# Nanobody design review: ribonuclease VapC

The target is ribonuclease VapC from Actinomycetes.

Target sequence: MVTYYYLDSSVAVRIVLGHSSSAAQWFDSTTGRDDDRVVSSRILRTEITRVLRRESLPVTVRDQVLDYVDTIPLDHAVLQEAEAIIPHIRTLDAIHLASALRSGLEDLAVVTHDTTMKSVAAAIGFRITDPVG

Starting nanobody, with both chains numbered sequentially: QVQLQESGGGLVQPGGSLRLSCAASGDTSNVYRVGWYRQAPGHQRELVAVKAPGWITGYTESVKGRFTISRDNARKMVYLQMNSLKPEDTAVYYCNAKASENPDPDSPETDYWGQGTQVTVSS

Here is the predicted structure of the unmutated complex.
């Protein structure tokens, strides 16, 4: 049985900036196991890239995370799903949750450090994990 | 407070190698990212290499494949192995450490810098 982890930007950004060693350890351990898979939206690449540019860090740092993440395309269906989420949440977070919903993956946990994301994801029915703490 | 002291610079021929060292002293418990920067006369200081906890490393494109950053936490040392050196690598090299009690993308952080060590690549 494969366990899926949906990685949002709040955790991914903390990994690439070096802000959370526990999140980095979680990611390394999880992607090293065959029965675990990490997934996210295509928008994650954009978010990480913008953060790396803001911090004046090499953009290629993103590959050390993104090479191990299976990408869900951002399309009309995902955007329509994001519009349908009833609890208030920021647009980019709604896109992430819609991508998780449209993935069709049955054993999926949302991986986030953002308190609003945790609350809305749980209300929708997702399992939550926070490797930042 | 963190104090950084670089060593290992010098004059080397093109194609040669140097290993820079950076000794950290003081309270390093909040240092979450280390790096090397360089500055040639008349140019802005530029990132050369960065290392974060775990496995995250980054290199500016012009040194990728030639330079390697490493860190020895027990000895409080940061290293930059520079191979296949080119005249364009001539600069003062600075060690950098970033620290924060609670690292977060939107929180303030402190930068510590060494005094620099000169690297000159000339035939």
């Amino acid at each position: 049985m494969v366990t899926y982890y949906y990685l949002d930007s709040s955790v991914a950004v903390r990994i690439v900036l070096g802000h959370s060693s526990s999140a980095a350890q979680w990611f390394d351990s999880t992607t090293g196991r065959d029965d675990d898979r990490v997934v996210s939206s295509r928008i994650l690449r954009t978010e990480i890239t913008r953060v790396l540019r803001r911090e004046s860090l090499p953009v290629t740092v993103r590959d050390q995370v993104l090479d191990y993440v299976d990408t869900i395309p951002l399309d009309h269906a995902v955007l329509q799903e994001a519009e349908a989420i009833i609890p208030h949440i920021r647009t980019l977070d709604a896109i992430h949750l819609a991508s998780a919903l449209r993935s069709g993956l049955e054993d999926l946990a949302v991986v986030t450090h953002d308190t609003t994301m945790k609350s809305v994801a749980a209300a929708i029915g997702f399992r939550i994990t926070d490797p930042v703490g | 407070q963190v104090q950084l002291q670089e060593s290992g610079g010098g004059l080397v021929q093109p194609g040669g190698s140097l290993r820079l060292s950076c000794a950290a002293s003081g309270d390093t418990s909040n240092v979450y990212r280390v790096g090397w920067y360089r500055q040639a006369p008349g140019h802005q200081r530029e990132l050369v290499a960065v290392k974060a906890p775990g496995w995250i490393t980054g290199y500016t494109e012009s040194v990728k494949g030639r330079f390697t950053i490493s860190r020895d936490n027990a000895r409080k040392m940061v290293y930059l192995q520079m191979n296949s050196l080119k005249p364009e690598d001539t600069a003062v090299y600075y060690c950098n450490a970033k620290a924060s009690e609670n690292p977060d993308p939107d929180s303030p952080e402190t930068d510590y810098w060494g005094q620099g060590t000169q690297v000159t690549v000339s035939s």

All structures and outcomes here are computed predictions, plausible but unconfirmed by measurement.

## 1. Pro53Thr/Trp55Tyr/Pro105Ala

Pro53Thr/Trp55Tyr/Pro105Ala is predicted to be severely damaging, so the starting design remains the baseline. In the baseline, CDR2 residue Pro53 rests against target Gly18 and Ser21, while Trp55 covers a target patch including Ile15 and Phe27. Pro105 in CDR3 meets target Arg14 and His19. Losing nonpolar surface may hurt, but the mutant cannot be placed reliably, and no single replacement can be blamed.

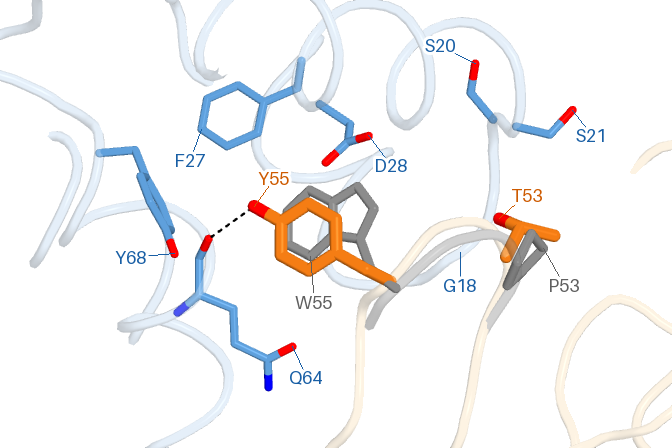
Trp55Tyr and Pro53Thr near target Gly18, Ser21, Phe27 and Asp28, with old side chains gray, new ones orange and target residues blue. The close-ups each come from a single predicted structure, whose polar contacts are dashed; the text follows the consensus of the predictions, so the two can differ.

## 2. Glu109Gln

Glu109Gln is a far poorer predicted binder and is dropped. Glu109 in CDR3 lies near target Glu55, so a neutral amide might be expected to relieve repulsion. Instead, the nanobody's position becomes uncertain, which the contacts do not explain.

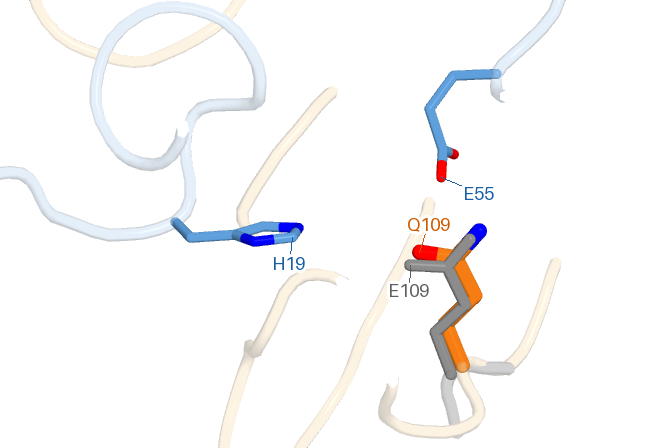
Glu109Gln with target His19 and Glu55.

## 3. Ala52Met

With Ala52Met, the modelled interaction gets much stronger, and this mutant becomes the baseline. Ala52 in CDR2 only grazes target Gly18, whereas methionine lies against target Val16, Leu17 and Gly18. Its long, flexible, nonpolar side chain probably fills unused space, outweighing the lost contact between binder Trp55 and target Ile15.

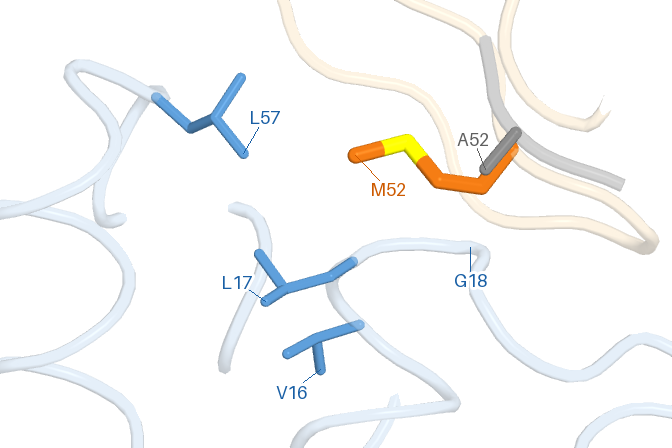
Ala52Met with target Val16, Leu17, Gly18 and Leu57.

## 4. Pro103Leu

Pro103Leu is predicted to be damaging and is not kept. Proline at this CDR3 position sits against target His19, which leucine hardly reaches. Binder Trp55 regains target Ile15, but target Arg14 loses its salt bridge to binder Asp104 and its contact with Pro105. The replacement may therefore shift the surrounding loop.

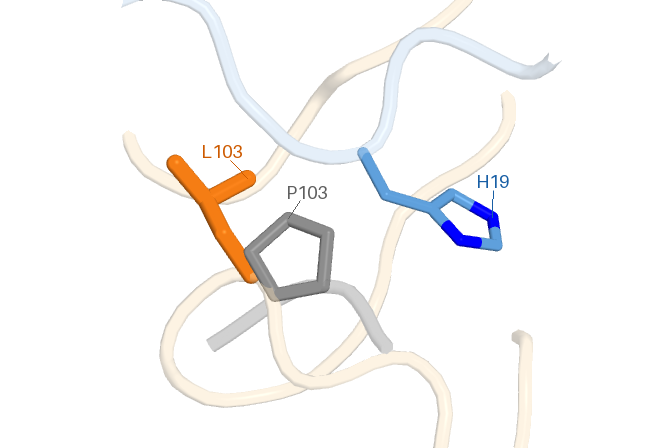
Pro103Leu beside target His19.

## 5. Lys98Arg

Lys98Arg is predicted to be tolerated, leaving the baseline unchanged. Lys98 in CDR3 has no consistent target partner, and arginine only brushes target Glu55 without forming a salt bridge. Binder Trp55 recovers target Ile15, with no evident benefit.

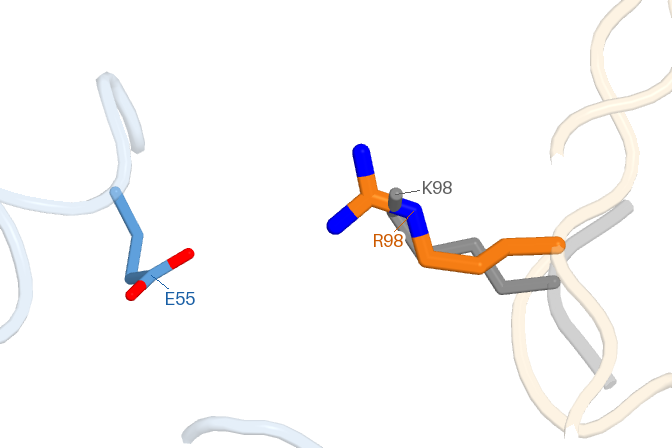
Lys98Arg beside target Glu55.

## 6. Tyr32Gly/Ile56Val/Gly58Asn

The modelled interaction gets far weaker with Tyr32Gly/Ile56Val/Gly58Asn, which is discarded. In the baseline, Tyr32 in CDR1 covers target Gly18 and His19. In CDR2, Ile56 meets target Ile15, and Gly58 skims target Pro58 and Val61. Two replacements remove packing surface and the third may crowd the interface, but there is no dependable complex to inspect, and their effects cannot be separated.

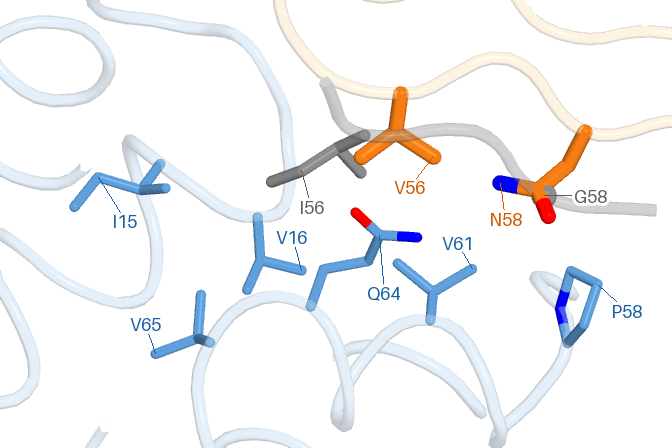
Ile56Val and Gly58Asn with target Ile15, Val16, Pro58 and Val61.

## 7. Trp55Asn

Trp55Asn gives a poorer predicted binder, so tryptophan stays. Its broad ring spans target Phe27, Asp28 and Gln64, while asparagine retains only a glancing contact with Gln64. Binder Met52 also trades target Leu17 for Val61, and binder Pro105 loses target Arg14. A small amide seems unable to cover this patch.

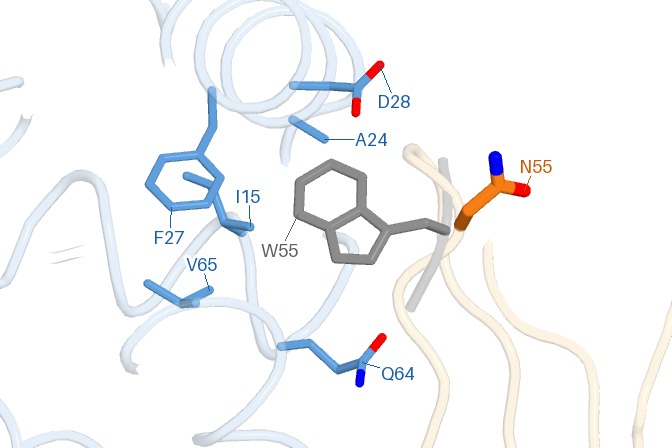
Trp55Asn with target Ile15, Phe27, Asp28 and Gln64.

## 8. Asp104Gln

Asp104Gln leaves predicted binding about the same and is not adopted. The salt bridge from this CDR3 position to target Arg14 becomes a hydrogen bond, suggesting that a neutral polar partner is enough here.

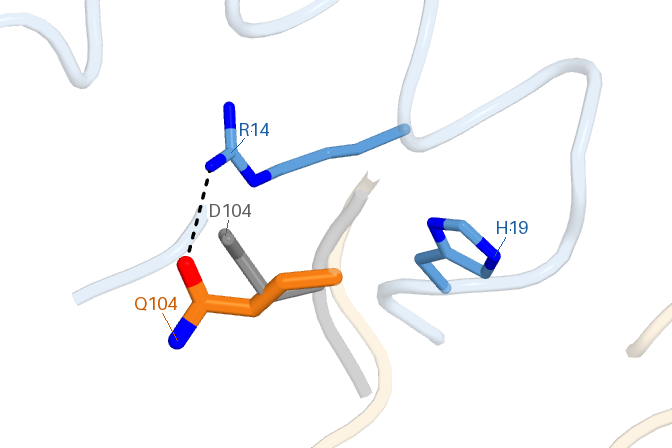
Asp104Gln with target Arg14 and His19.

## 9. Thr57Gly

Thr57Gly is predicted to be tolerated, and the baseline keeps threonine. This CDR2 residue hydrogen-bonds to target Gln64 through its backbone, and glycine preserves that bond, which probably explains why the side chain matters little. Nearby, binder Ile56 gains target Val16 as binder Met52 loses target Leu17.

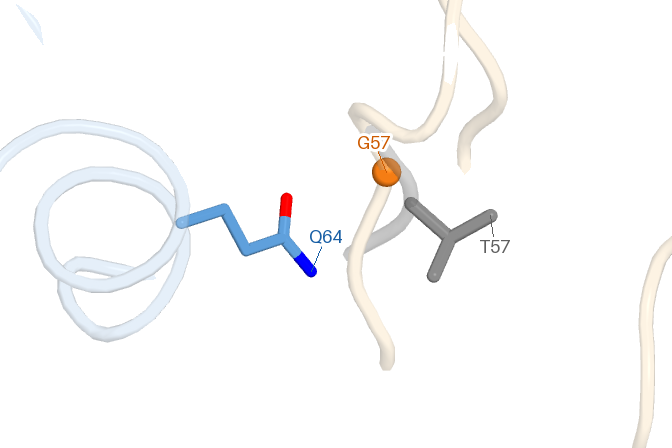
Thr57Gly beside target Gln64.

## 10. Tyr32His

With Tyr32His, the modelled interaction holds steady, and the baseline stands. Histidine preserves the ring contacts with target Gly18 and His19 and adds a hydrogen bond to the backbone of target Leu17. Binder Arg33 gains a salt bridge to target Glu55 and contact with Leu57, and binder Trp55 regains target Ile15. Binder Pro103 loses target His19, though it is unclear why the gains bring no net benefit.

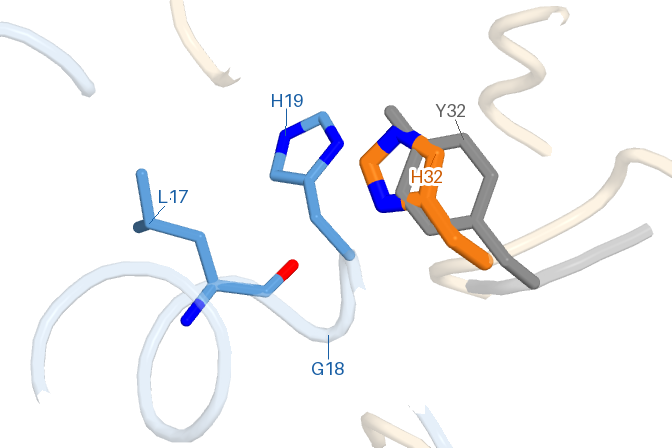
Tyr32His with target Leu17, Gly18 and His19.

## 11. Pro53Ser/Ile56Arg/Pro105Gln

Pro53Ser/Ile56Arg/Pro105Gln is a poorer predicted binder and is set aside. Arg56 keeps the contact with target Ile15, reaches Gln64 and Val65, forms a salt bridge with target Asp28 and hydrogen-bonds to the target's Gln64 backbone. However, Ser53 scarcely meets target Gly18 and Ser21, and Gln105 loses target Arg14 and His19.

Among other shifts, binder Tyr32 loses target Gly18, and binder Trp55 exchanges contact with target Phe27 for a hydrogen bond to Asp28. Lost packing may outweigh the new polar bonds, but the individual contributions are unresolved.

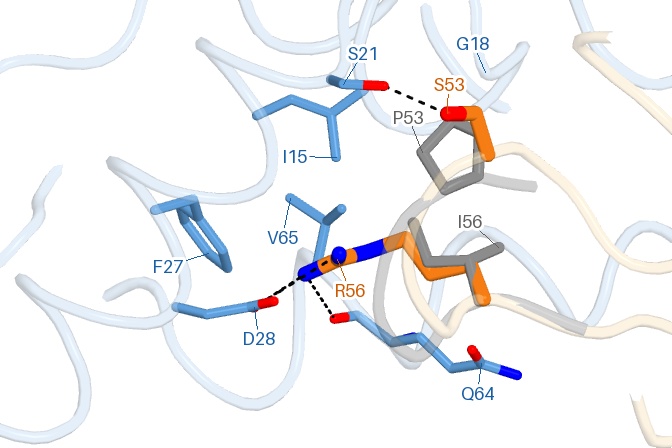
Ile56Arg and Pro53Ser with target Ile15, Gly18, Ser21, Asp28 and Gln64.

## 12. Pro105Trp

Pro105Trp weakens the modelled interaction, so proline is retained. Tryptophan contacts target Leu17, Arg54 and Glu55 in place of Arg14 and His19. The larger ring apparently does not fit proline's site, and the loop may also miss proline's backbone rigidity.

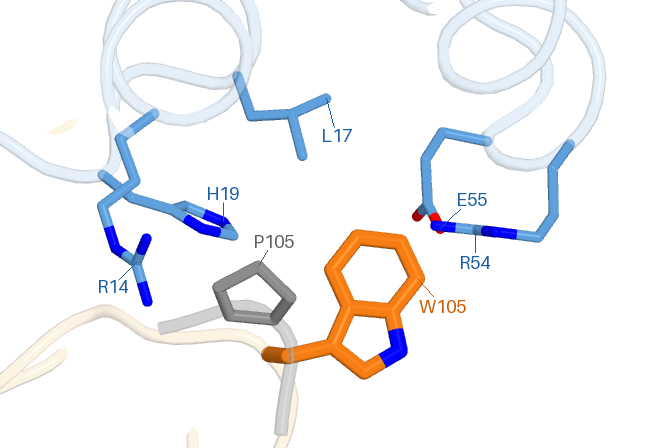
Pro105Trp with target Arg14, Leu17, His19, Arg54 and Glu55.

## 13. Met52Val/Ile56Tyr/Thr57Ser

Met52Val/Ile56Tyr/Thr57Ser is predicted to be highly damaging and is dropped. Valine may lack methionine's reach toward target Val16, Leu17 and Gly18, and tyrosine may crowd target Ile15. Serine is a less likely cause, since even glycine preserves the backbone bond to target Gln64. These readings are tentative because the mutant has no reliable binding orientation.

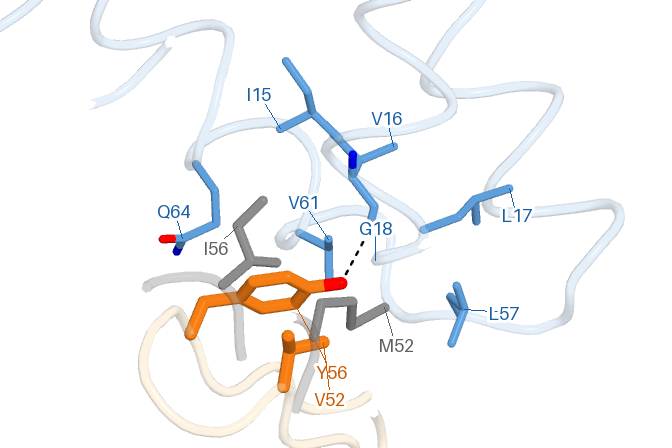
Ile56Tyr and Met52Val with target Ile15, Val16, Leu17 and Gly18.

## 14. Pro103Asp

Pro103Asp is predicted to be advantageous and joins Ala52Met in the baseline. Instead of resting on target His19, the new residue forms a salt bridge and a backbone hydrogen bond with target Arg14 and contacts Val132. Binder Asp104 gives up its own bridge to that arginine. Since leucine fares poorly at position 103, the gain probably comes from a well-placed carboxylate more than from removing proline.

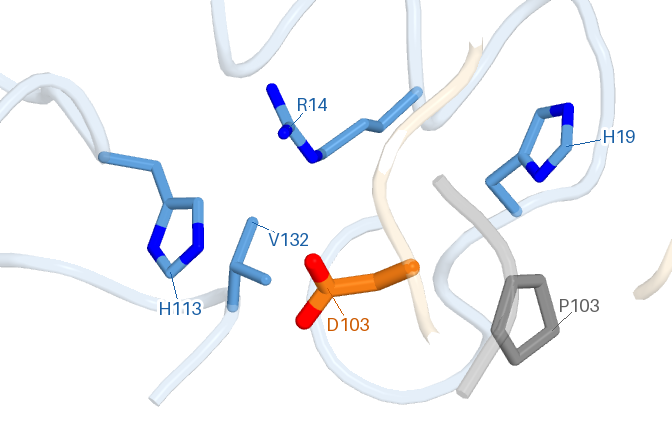
Pro103Asp with target Arg14, His19, His113 and Val132.

## 15. Tyr32His/Pro53Val/Glu109Gln

Tyr32His/Pro53Val/Glu109Gln is a better predicted binder, and all three replacements enter the baseline. His32 keeps target His19 and trades Gly18 for a hydrogen bond to the Leu17 backbone, while binder Arg33 loses its bond there. Val53 preserves contact with target Gly18 and Ser21. Gln109 removes the like charge near target Glu55 and lightly touches His19.

Elsewhere, binder Arg33 and Met52 gain target Leu57, and binder Ile56 loses target Ile15. Binder Trp55 switches a hydrogen bond from the target's Gln64 backbone to that of Ala24. On earlier baselines, Tyr32His alone is neutral and Glu109Gln alone is very damaging in the predictions, so the credit belongs to the combination in this background.

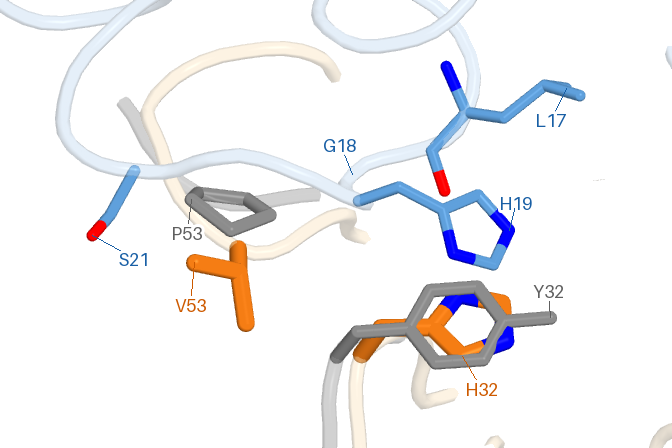
Tyr32His and Pro53Val with target Leu17, Gly18, His19 and Ser21.

## 16. Ser100Gly

Ser100Gly is predicted to be tolerated but is not carried forward. Ser100 in CDR3 makes only marginal contact with target His19, and glycine has no steady partner, so there seems little to lose.

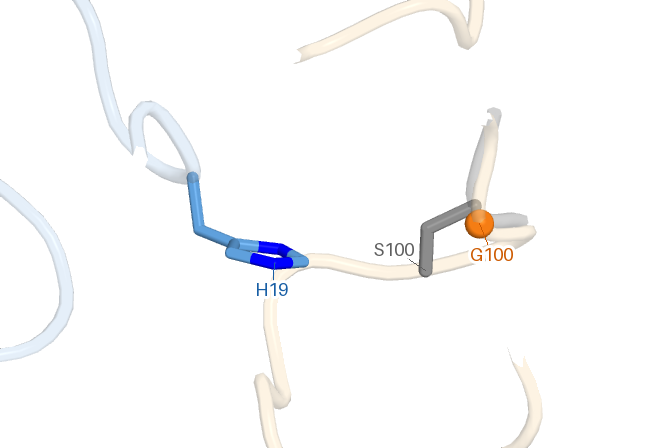
Ser100Gly beside target His19.

## What the predictions favor

The best design carries Tyr32His/Ala52Met/Pro53Val/Pro103Asp/Glu109Gln. It is a far better predicted binder than the start, with a confidently modelled interface.

Final sequence: QVQLQESGGGLVQPGGSLRLSCAASGDTSNVHRVGWYRQAPGHQRELVAVKMVGWITGYTESVKGRFTISRDNARKMVYLQMNSLKPEDTAVYYCNAKASENDDPDSPQTDYWGQGTQVTVSS

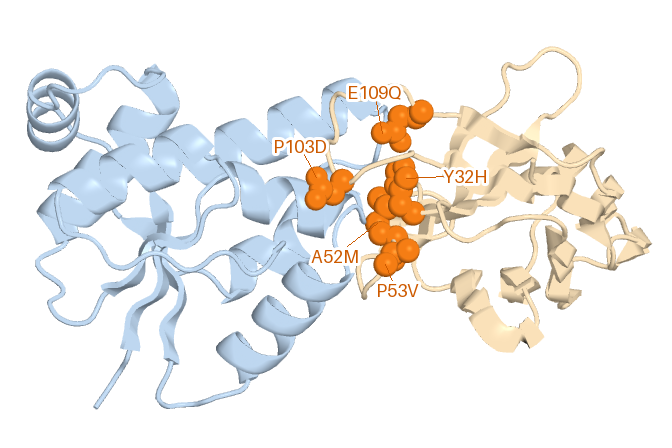
The final complex, with the target pale blue, the binder pale orange and side chains that differ from the start as orange spheres.

The predictions favor a largely nonpolar CDR2. This means a long side chain such as Met52 against target Leu17, Gly18 and Leu57, valine or proline at binder position 53, and the broad ring of Trp55 near target Phe27. Binder Ile56 adds packing, framework Leu47 and CDR2 Val50 cover target Leu57, and binder position 57 contributes through its backbone.

In CDR1, either histidine or tyrosine at position 32 suits target His19, while Arg33 pairs with target Glu55. In CDR3, the predictions favor Asp103 facing target Arg14 and a compact Pro105, with Asp106 pairing with target Arg54.

They disfavor a small polar residue at binder position 55, leucine at 103 and a bulky ring at 105, as well as combinations that strip packing surface from positions 32, 52 or 53. Neutralizing binder Glu109 calls for caution, since it is favored only as part of a combination.